Interviewer: The target is a DUF2199 domain-containing protein from Roseibium.

Target sequence: MIIAIDPNKRKFSFKCACCGNIHEGGPSFSYDKPFEYFGVPDEDRESCIRINSDLCVINESVFLIRTTLAIPILETDDDFLWGVWVSQSKESFDRYVDTYETDQSGDVSFGWLNVRMPGYTANDAEPVYLAVDVHWGPDRPELVFHQHENHQLAIDQREGISWDKAVELATLLQHPPSCS

Starting nanobody sequence: EVQLVESGGGVVQPGGSLRLSCAASGFISRYYVLYWYRQAAGIERELIASILSGRFIDYVDSVKGRFTISRDNSENTMYLQMNSLRAEDTGLYYCAKLKDGNLDPRLPAKEMDYWGQGTLVTVSS

Co-folded model of the target and the binder:
């Protein structure tokens, strides 16, 4: 959670969910669940969904992994980081899980990102799915938009965002939508 | 209905090895975590290792490097290779599974829905 924004240093201060310490740097926001999770009626979720912090399977037919989207913040050394869920084919999902404890660096899979981030999606808009390559590594996979994707999110990944845009996005995210 | 059957326990000297098996029966998706717990006399069951399909694996520190968990998805069977066994490894070894939903690699024993009968491992000279 972001606890301070220093415009002079162009740094964000936030409490790390993993260690509880305060860090400075670029903002980092993560979605605990893929958008597809919320398309399942509440009463059906326990029986239809299998999930942890990195993996999600819905009805044994929809497969998603948690990835990192890094958007450079121009004129800083930091990125705006998003923890987001990317759909995978069953084959790619099974390969990811089956090789998890190996060095997966250099492996790539194809996936779809459902764009639902504030600042990039109007409320109640139709789902927008963007093509991505998912680059595997020793840490959480990193996503890269396909060059043909024209959506502002893909443009921002390729070109970066201004500090002012980063602050605007972080302000929207400090008050995330209620769990409704 | 889901049933879990452990096997492979026995008596072994310190420094020795044993291989445990857990056979899961019933219709079970490959997308679930299987857990190994152990219970020494007078102590609650403690998690020692877990595996999701493939190599998505977790170990507690006390067994890391000595125990190896593996899984044969085609036969719904999980294995625990235990090497460099110590007297403190003595106990009942149980496999466990959740009813549904949660793929977390570490959960307390109270969260488990299905248990095997256990297999006894005795490490003594």
């Amino acid at each position: 959670m972001i606890i301070a924004i220093d415009p002079n240093k162009r740094k964000f201060s936030f409490k790390c969910a993993c260690c509880g310490n305060i860090h400075e740097g670029g903002p980092s926001f993560s979605y605990d669940k893929p958008f597809e999770y919320f398309g399942v009626p509440d009463e059906d979720r326990e029986s239809c969904i299998r999930i942890n912090s990195d993996l999600c399977v819905i009805n044994e037919s929809v497969f998603l992994i948690r990835t990192t989207l890094a958007i450079p913040i121009l004129e800083t050394d930091d990125d705006f980081l998003w923890g987001v869920w990317v759909s995978q084919s069953k084959e790619s999902f099974d390969r990811y899980v089956d090789t998890y404890e190996t060095d997966q660096s250099g492996d790539v899979s194809f996936g779809w990102l459902n764009v639902r981030m504030p600042g990039y999606t109007a409320n109640d808009a139709e789902p927008v799915y963007l093509a991505v390559d998912v680059h595997w590594g020793p840490d959480r996979p990193e996503l890269v938009f396909h060059q043909h994707e024209n959506h502002q999110l893909a443009i921002d990944q390729r070109e970066g965002i201004s500090w002012d845009k980063a602050v605007e996005l972080a302000t929207l995210l400090q008050h995330p939508p209620s769990c409704s | 209905e889901v049933q879990l059957v452990e096997s492979g326990g026995g008596v072994v000297q310190p420094g020795g090895s044993l291989r445990l098996s857990c056979a899961a029966s019933g219709f079970i998706s490959r997308y679930y975590v299987l857990y190994w717990y152990r219970q020494a006399a007078g102590i609650e069951r403690e998690l020692i290792a877990s595996i999701l399909s493939g190599r998505f694996i977790d170990y507690v520190d006390s067994v890391k490097g000595r125990f190896t968990i593996s899984r044969d998805n085609s036969e719904n069977t999980m294995y625990l290779q235990m090497n460099s066994l110590r007297a403190e490894d003595t106990g009942l070894y149980y496999c466990a599974k959740l009813k549904d939903g949660n793929l977390d690699p570490r959960l307390p024993a109270k969260e488990m829905d299905y248990w095997g009968q256990g297999t006894l491992v005795t490490v003594s000279s």

Designer: Every structure and binding outcome here comes from computation, not from measurement.

Interviewer: What happens with S53G, I57T and D100N in the nanobody?

Designer: In CDR2, Ser53 grazes target Val97 and Asp98, and Ile57 grazes target Glu101. In CDR3, Asp100 rests against target Glu46. Predicted affinity is higher, so this mutant becomes the parent sequence. Thr57 packs and hydrogen-bonds with Glu101, while the other two positions keep their contacts. Neutral Asn100 may relieve repulsion from Glu46, but no mutation is tested alone.

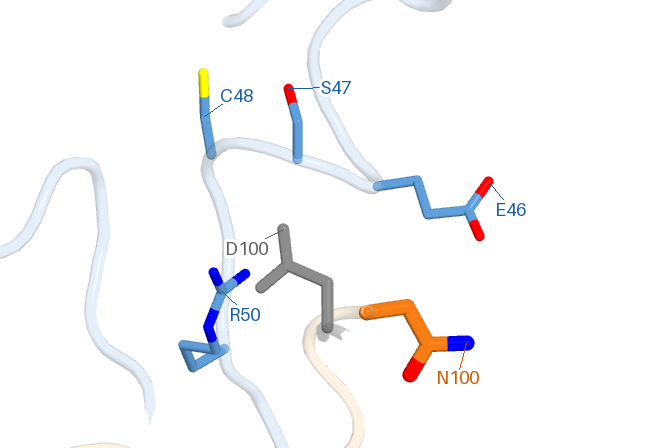
D100N near target Glu46 and Arg50, with the old side chain gray, the new one orange and target residues blue. Here and below, any dashes link polar atoms that lie close in one sampled model; the description keeps to bonds found in a majority of the models.

Interviewer: How about R30S, G53A and F56Y?

Designer: Arg30 forms salt bridges with target Asp94 and Asp98, Gly53 skims target Val97 and Asp98, and Phe56 lies against target Leu55, Val97 and Tyr100. The combination is predicted to be very damaging, and no reliable complex emerges. Losing a positive charge beside two acids is a plausible cause.

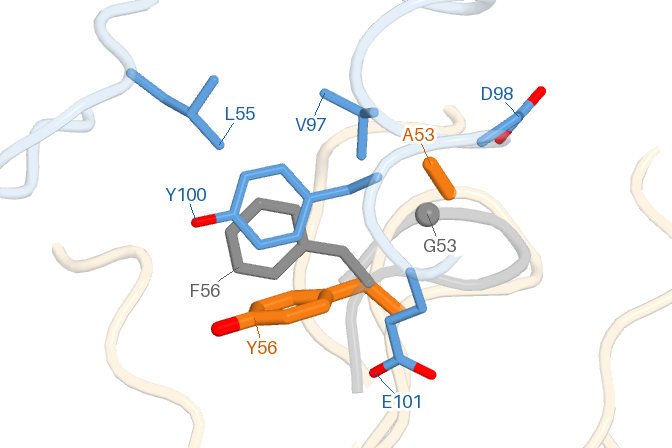
F56Y and G53A near target Leu55, Val97 and Tyr100.

Interviewer: And R30S with Y31I and T57I?

Designer: Next to salt-bridging Arg30, Tyr31 nestles among target Val57, Glu60, Phe63 and Phe93 and hydrogen-bonds to target Lys90 and Asp94. Thr57 bonds to target Glu101. This is expected to be a much weaker binder, with no dependable placement. Isoleucine is hydrophobic, but probably cannot replace both a broad ring and its hydroxyl.

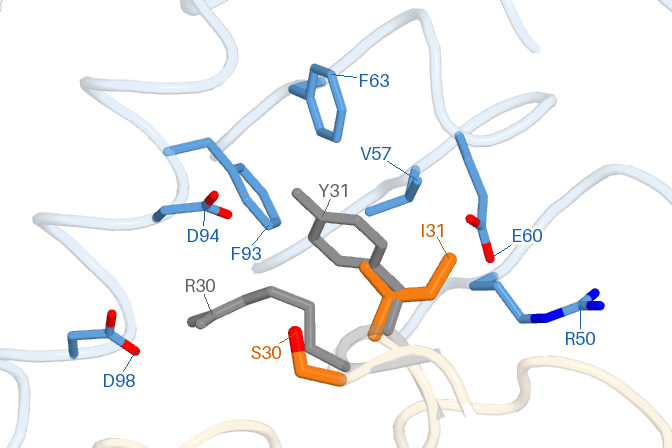
Y31I and R30S overlaid on the parent complex near target Phe63, Phe93, Asp94 and Asp98.

Interviewer: What do S29F, Y32W and G53S do?

Designer: Ser29 hydrogen-bonds to target Glu60, Tyr32 packs and bonds with target Arg50, and Gly53 sits near target Val97. Predicted affinity is far lower, and the binding geometry is uncertain. Two larger aromatics may crowd CDR1, and phenylalanine cannot make serine's side-chain hydrogen bond.

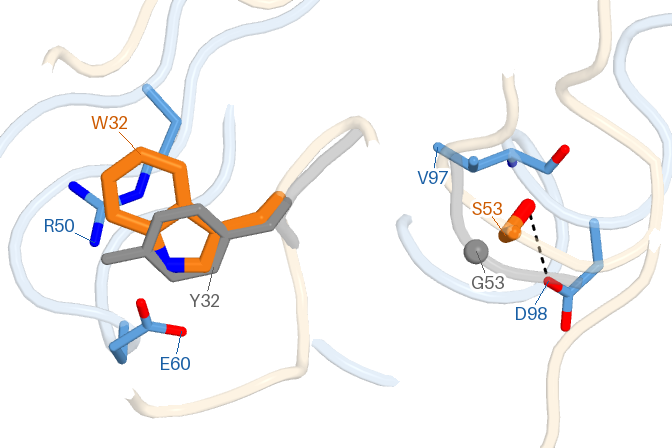
Y32W and G53S with target Arg50, Glu60, Val97 and Asp98.

Interviewer: What about Y31I, Y32D and L103Y?

Designer: Tyr31 occupies the patch around target Phe63 and Phe93, and Tyr32 meets target Arg50. Leu103 contacts target Arg50, Ile51, Asn52 and Leu55, with its backbone bonded to Ile51 and Asn52. These mutations are predicted to be severely damaging. No trustworthy arrangement appears, perhaps because CDR1 loses two rings while CDR3 must accommodate a bulkier residue.

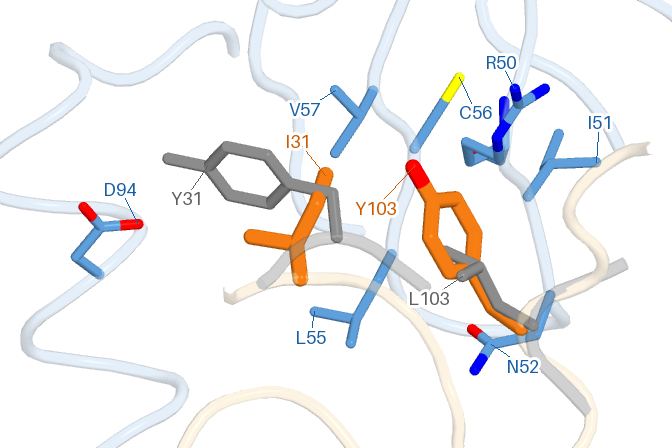
Y31I and L103Y overlaid on the parent complex near target Arg50, Ile51, Asn52 and Val57.

Interviewer: How does the mutant with Y31L, G101L and A109D fare?

Designer: Tyr31 sits in its aromatic patch, Gly101 pairs backbone to backbone with target Ile51, and Ala109 has no lasting contact. A far weaker binder is expected, without a convincing docked structure. Besides the loss of the tyrosine, a side chain at binder position 101 could obstruct the approach to the target strand.

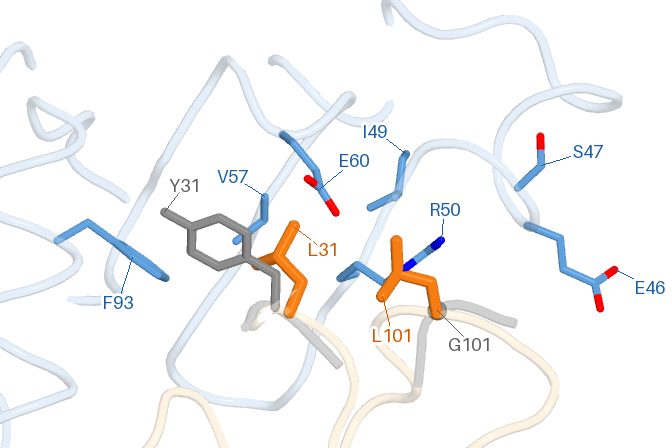
Y31L and G101L overlaid on the parent complex near target Ile49, Arg50, Val57 and Phe93.

Interviewer: Suppose CDR1 takes R30L, Y31G and Y32L.

Designer: The original residues engage the target's aspartate pair, aromatic patch and Arg50, respectively. Predicted affinity is much lower, and the nanobody cannot be placed with confidence. Stripping a charge and two hydrogen-bonding rings from one loop likely removes much of its grip, and glycine may loosen it further.

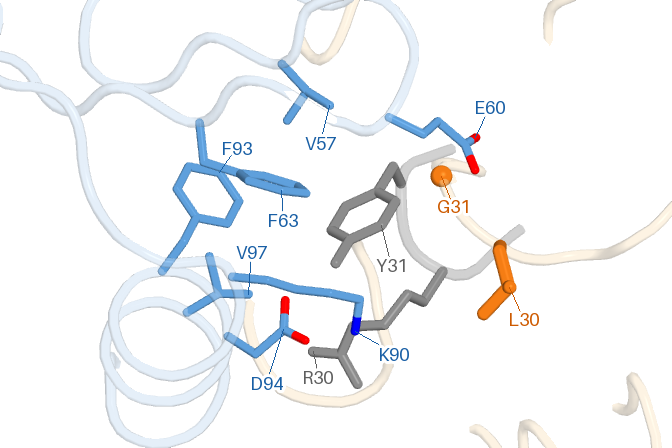
Y31G and R30L overlaid on the parent complex near target Phe63, Lys90, Phe93 and Asp94.

Interviewer: And Y31I, G101K and L103W?

Designer: Tyr31 bonds to target Lys90 and Asp94, while Gly101 and Leu103 both hold the backbone of target Ile51. The set is predicted to be highly damaging. There is no credible complex to inspect, but lysine and tryptophan may be too large for close backbone pairing, compounding the loss of the tyrosine.

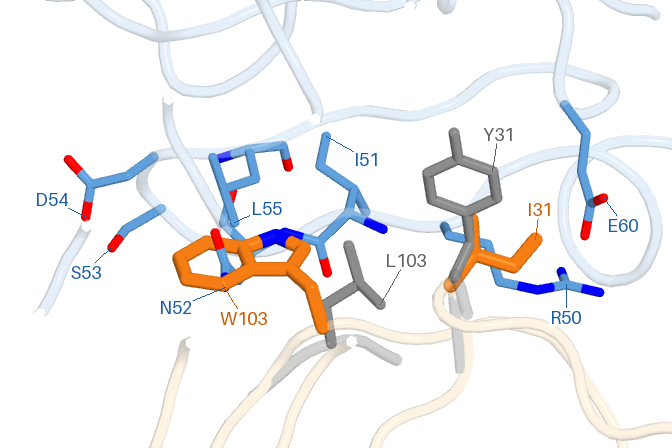
Y31I and L103W overlaid on the parent complex near target Arg50, Ile51, Asn52 and Glu60.

Interviewer: What follows from Y32R, L52V and R55S?

Designer: Tyr32 leans on target Arg50, and Leu52 brushes target Leu55 and Val97. Binder Arg55 contacts target Asp98 and forms a salt bridge with target Glu101. This mutant is expected to be a much weaker binder, and its position is unresolved. Arg32 might repel Arg50, while the shorter CDR2 side chains could support their loop less well.

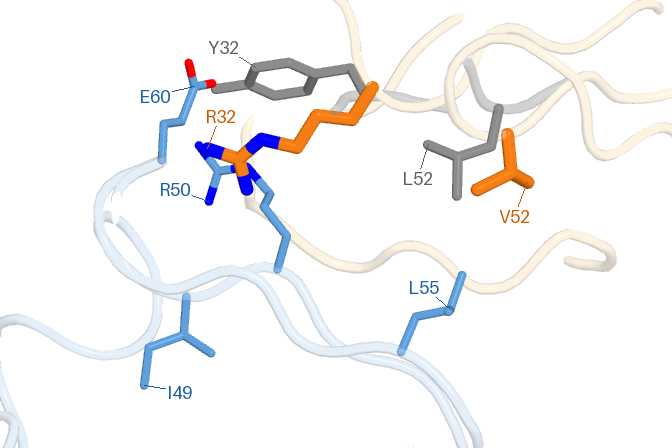
Y32R and L52V overlaid on the parent complex near target Arg50, Leu55 and Glu60.

Interviewer: How about T57I, N100T and L107V?

Designer: Thr57 hydrogen-bonds to target Glu101, Asn100 rests on target Glu46, and Leu107 makes no persistent contact. The combination is predicted to be strongly advantageous and becomes the parent sequence, retaining Gly53. Ile57 now packs against target Tyr100, Thr100 only grazes target Glu46 and Arg50, and Val107 still has no steady partner.

Elsewhere, binder Ser29 gains packing and a hydrogen bond with target Arg50 as binder Tyr32 loses both. Binder Leu52 settles against target Leu55, and binder Arg30 loses its packing against target Asp94 but keeps its salt bridges. The gain may reflect a resettling of the whole interface. Ile57 was in the starting sequence without that Tyr100 contact, so its role seems to depend on context.

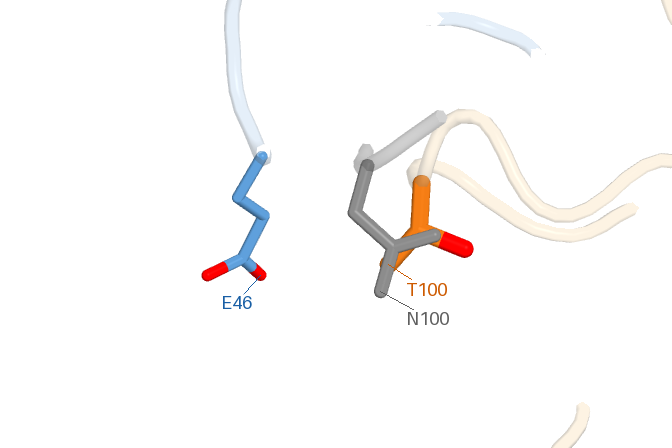
N100T beside target Glu46.

Interviewer: From that parent sequence, what do Y31T, L103V and D104G do?

Designer: Tyr31 fills the aromatic patch, and its backbone bonds to target Arg50. Leu103 lies along target Arg50 to Asn52, and Asp104 just reaches that asparagine. Predicted affinity is far lower. The nanobody docks differently: Thr31 has no stable partner, Val103 contacts target Val62 and bonds through its backbone to target Ser87, and Gly104 grazes target Trp112. The smaller side chains probably cannot sustain the original arrangement.

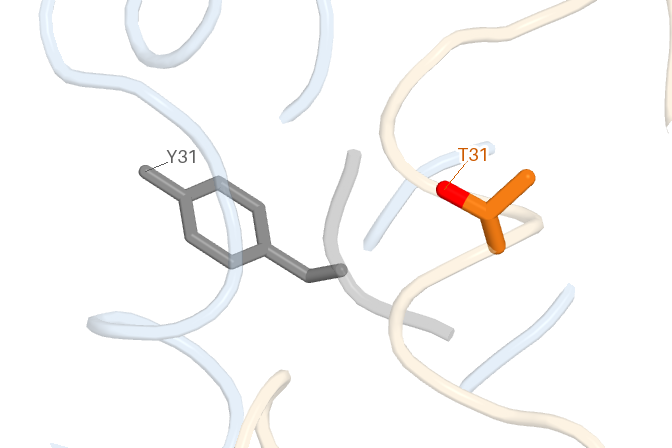
Y31T with parent and mutant superimposed and no target residue drawn.

Interviewer: What about Y31I, G53S and G54P?

Designer: Tyr31 contacts target Phe63 and Phe93, Gly53 skims target Val97 and Asp98, and Gly54 shares a backbone hydrogen bond with that valine. The mutations are predicted to be very damaging. The binding mode changes, putting Ile31 against target His135, Glu142 and Val144 and leaving Ser53 and Pro54 without steady contacts. Proline restricts the backbone and lacks an amide hydrogen, so it may disrupt CDR2 just as CDR1 loses its ring.

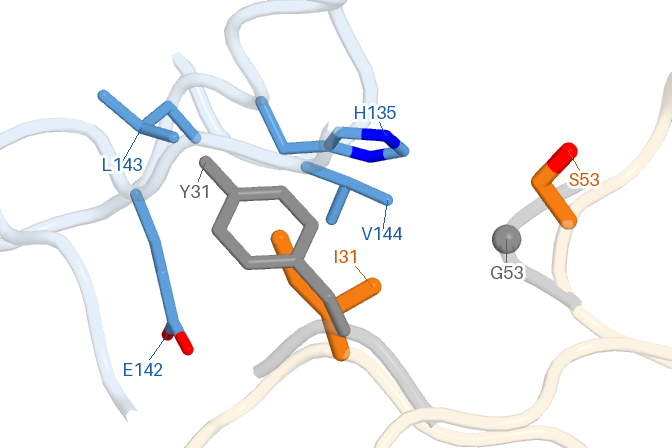
Y31I and G53S, with parent and mutant superimposed, near target His135, Glu142 and Val144.

Interviewer: And Y31R, F56I and G101D?

Designer: Tyr31 sits in the aromatic patch, Phe56 now contacts target Asp54, Leu55 and Tyr96, and Gly101 pairs with target Ile51. A much weaker binder is expected, with no well-defined complex. Arginine probably suits the partly hydrophobic patch poorly, though either of the other mutations could contribute.

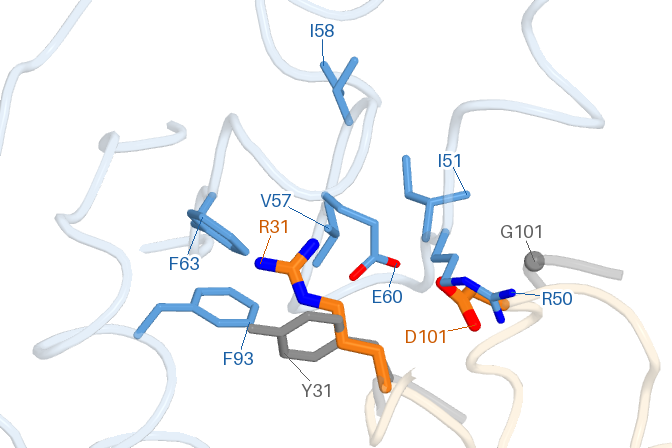
Y31R and G101D overlaid on the parent complex near target Ile51, Val57, Phe63 and Phe93.

Interviewer: How do S29Y, G54Y and L103Q fare?

Designer: Ser29 bonds to target Arg50 and Glu60, Gly54 to target Val97, and Leu103 to target Ile51 and Asn52. Predicted affinity is sharply lower, and no orientation is reliable. The tyrosines may not fit where small residues approach closely, and glutamine may pack less well than leucine.

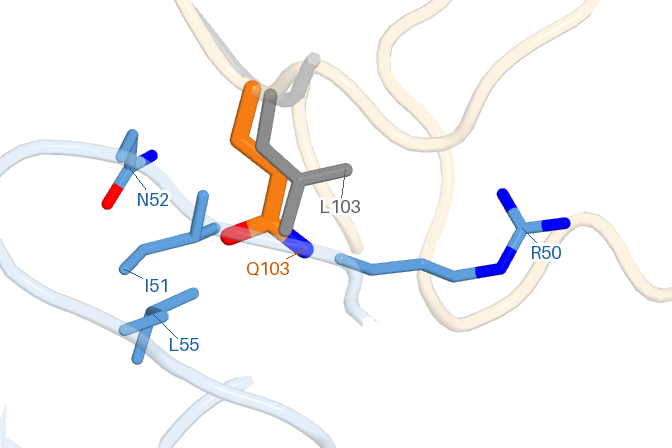
L103Q overlaid on the parent complex near target Arg50, Ile51, Asn52 and Leu55.

Interviewer: Suppose CDR2 takes L52V, G53T and R55N.

Designer: Leu52 rests against target Leu55 and Val97, with binder Gly53 close by. Binder Arg55 now lies along target Tyr96 and Val97 and bonds to both backbones. This trio is predicted to be severely damaging, leaving the docking uncertain. Shorter side chains at 52 and 55 may lose packing, while branched threonine could strain the turn.

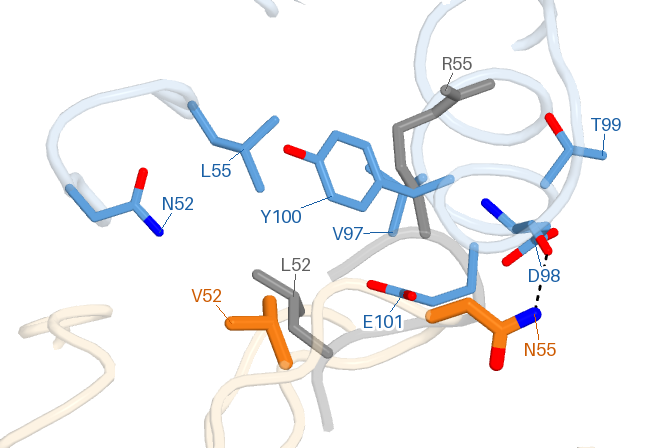
R55N and L52V near target Leu55, Val97, Asp98 and Tyr100.

Interviewer: What happens with Y32R, G54T and R55H?

Designer: Tyr32 now only brushes target Arg50, whereas Gly54 and Arg55 both bond to the backbone of target Val97. The mutant is expected to be a far weaker binder, and its contacts cannot be assigned. A distorted CDR2 turn is one possible reason, and repulsion between binder Arg32 and target Arg50 is another.

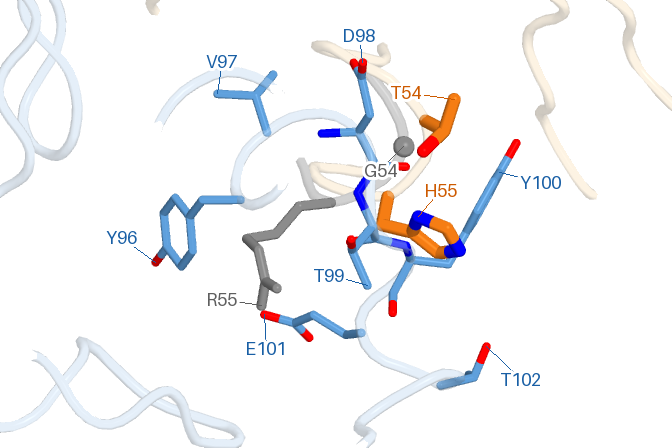
R55H and G54T overlaid on the parent complex near target Tyr96, Val97 and Asp98.

Interviewer: And Y31L, R55I and F56I?

Designer: Tyr31 occupies the aromatic patch, while Arg55 and Phe56 both meet target Tyr96 and nearby residues. Predicted affinity is much lower, with no dependable structure for the complex. Hydrophobicity alone seems insufficient, since these replacements offer neither flat rings nor side-chain hydrogen bonds.

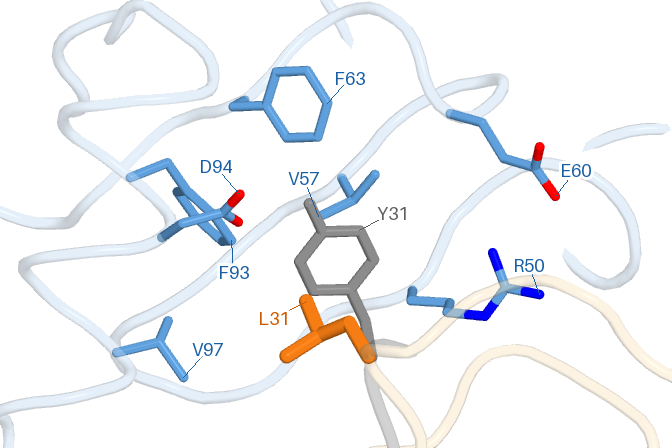
Y31L among target Val57, Glu60, Phe63, Phe93 and Asp94.

Interviewer: What about G53S, L98P and M112L?

Designer: Gly53 lightly touches target Val97 and Asp98, and binder Leu98 and Met112 have no lasting target contacts. The mutations are predicted to be highly damaging, and no convincing placement results. Direct contacts do not explain this. The starting nanobody forms a modelled interface with Ser53, so proline reshaping the base of CDR3 is a reasonable suspicion.

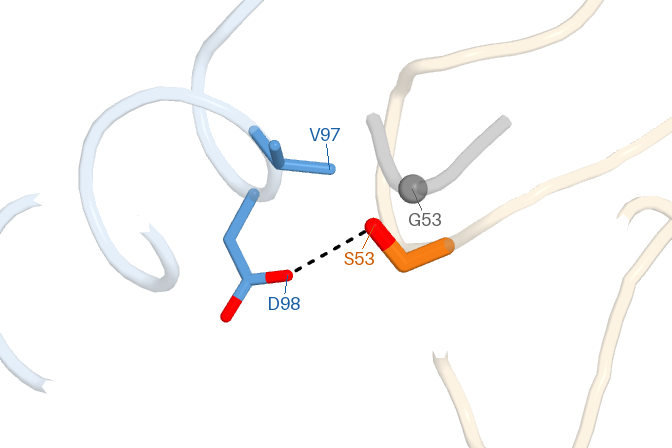
G53S beside target Val97 and Asp98.

Interviewer: Which sequence ranks highest overall?

Designer: It is the parent sequence produced by T57I, N100T and L107V. It differs from the start by S53G, D100T and L107V, because position 57 has returned to isoleucine. Its predicted affinity is far higher than the start's, and its interface is modelled with confidence.

Final sequence: EVQLVESGGGVVQPGGSLRLSCAASGFISRYYVLYWYRQAAGIERELIASILGGRFIDYVDSVKGRFTISRDNSENTMYLQMNSLRAEDTGLYYCAKLKTGNLDPRVPAKEMDYWGQGTLVTVSS

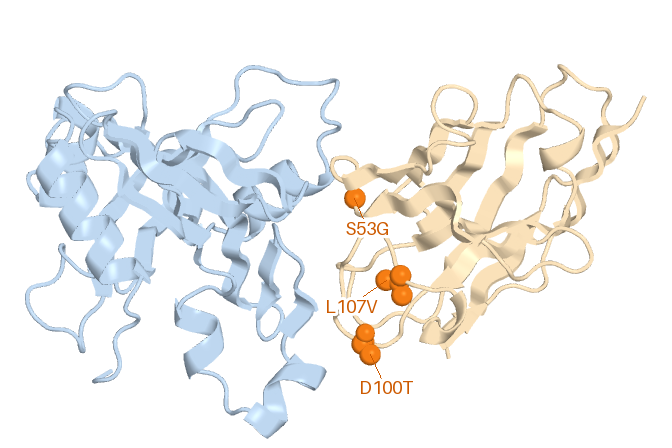
The whole final complex, with the target pale blue, the binder pale orange and side chains that differ from the start as orange spheres.

Interviewer: What does this target want from a binder?

Designer: The predictions favor contacts from all three loops, although the mutations come in threes, so each position's preference is an inference.

In CDR1, they favor Tyr31, which combines packing against target Val57, Phe63 and Phe93 with hydrogen bonds to target Lys90 and Asp94. Every mutant replacing it has much lower predicted affinity. Beside it, positive Arg30 matches target Asp94 and Asp98, and small, polar Ser29 bonds to target Arg50 and Glu60.

In CDR2, they favor glycines at 53 and 54 and a long arginine at 55, with the latter two bonded to the backbone of target Val97. Hydrophobic Leu52, Phe56 and Ile57 cover target Leu55, Tyr96, Val97 and Tyr100. The binder's framework adds hydrogen bonds from Arg71 to target Tyr100 and from Asn73 to target Asp98.

In CDR3, they favor Gly101 and a medium-sized hydrophobic Leu103, both paired with the backbone of target Ile51. A neutral residue at binder position 100 may suit the neighboring target Glu46.

The predictions disfavor combinations that remove the rings at binder positions 31 and 56, drop the arginines at 30 and 55, add bulk at 29 or the interface glycines, replace Leu103, or put proline at 54 or 98.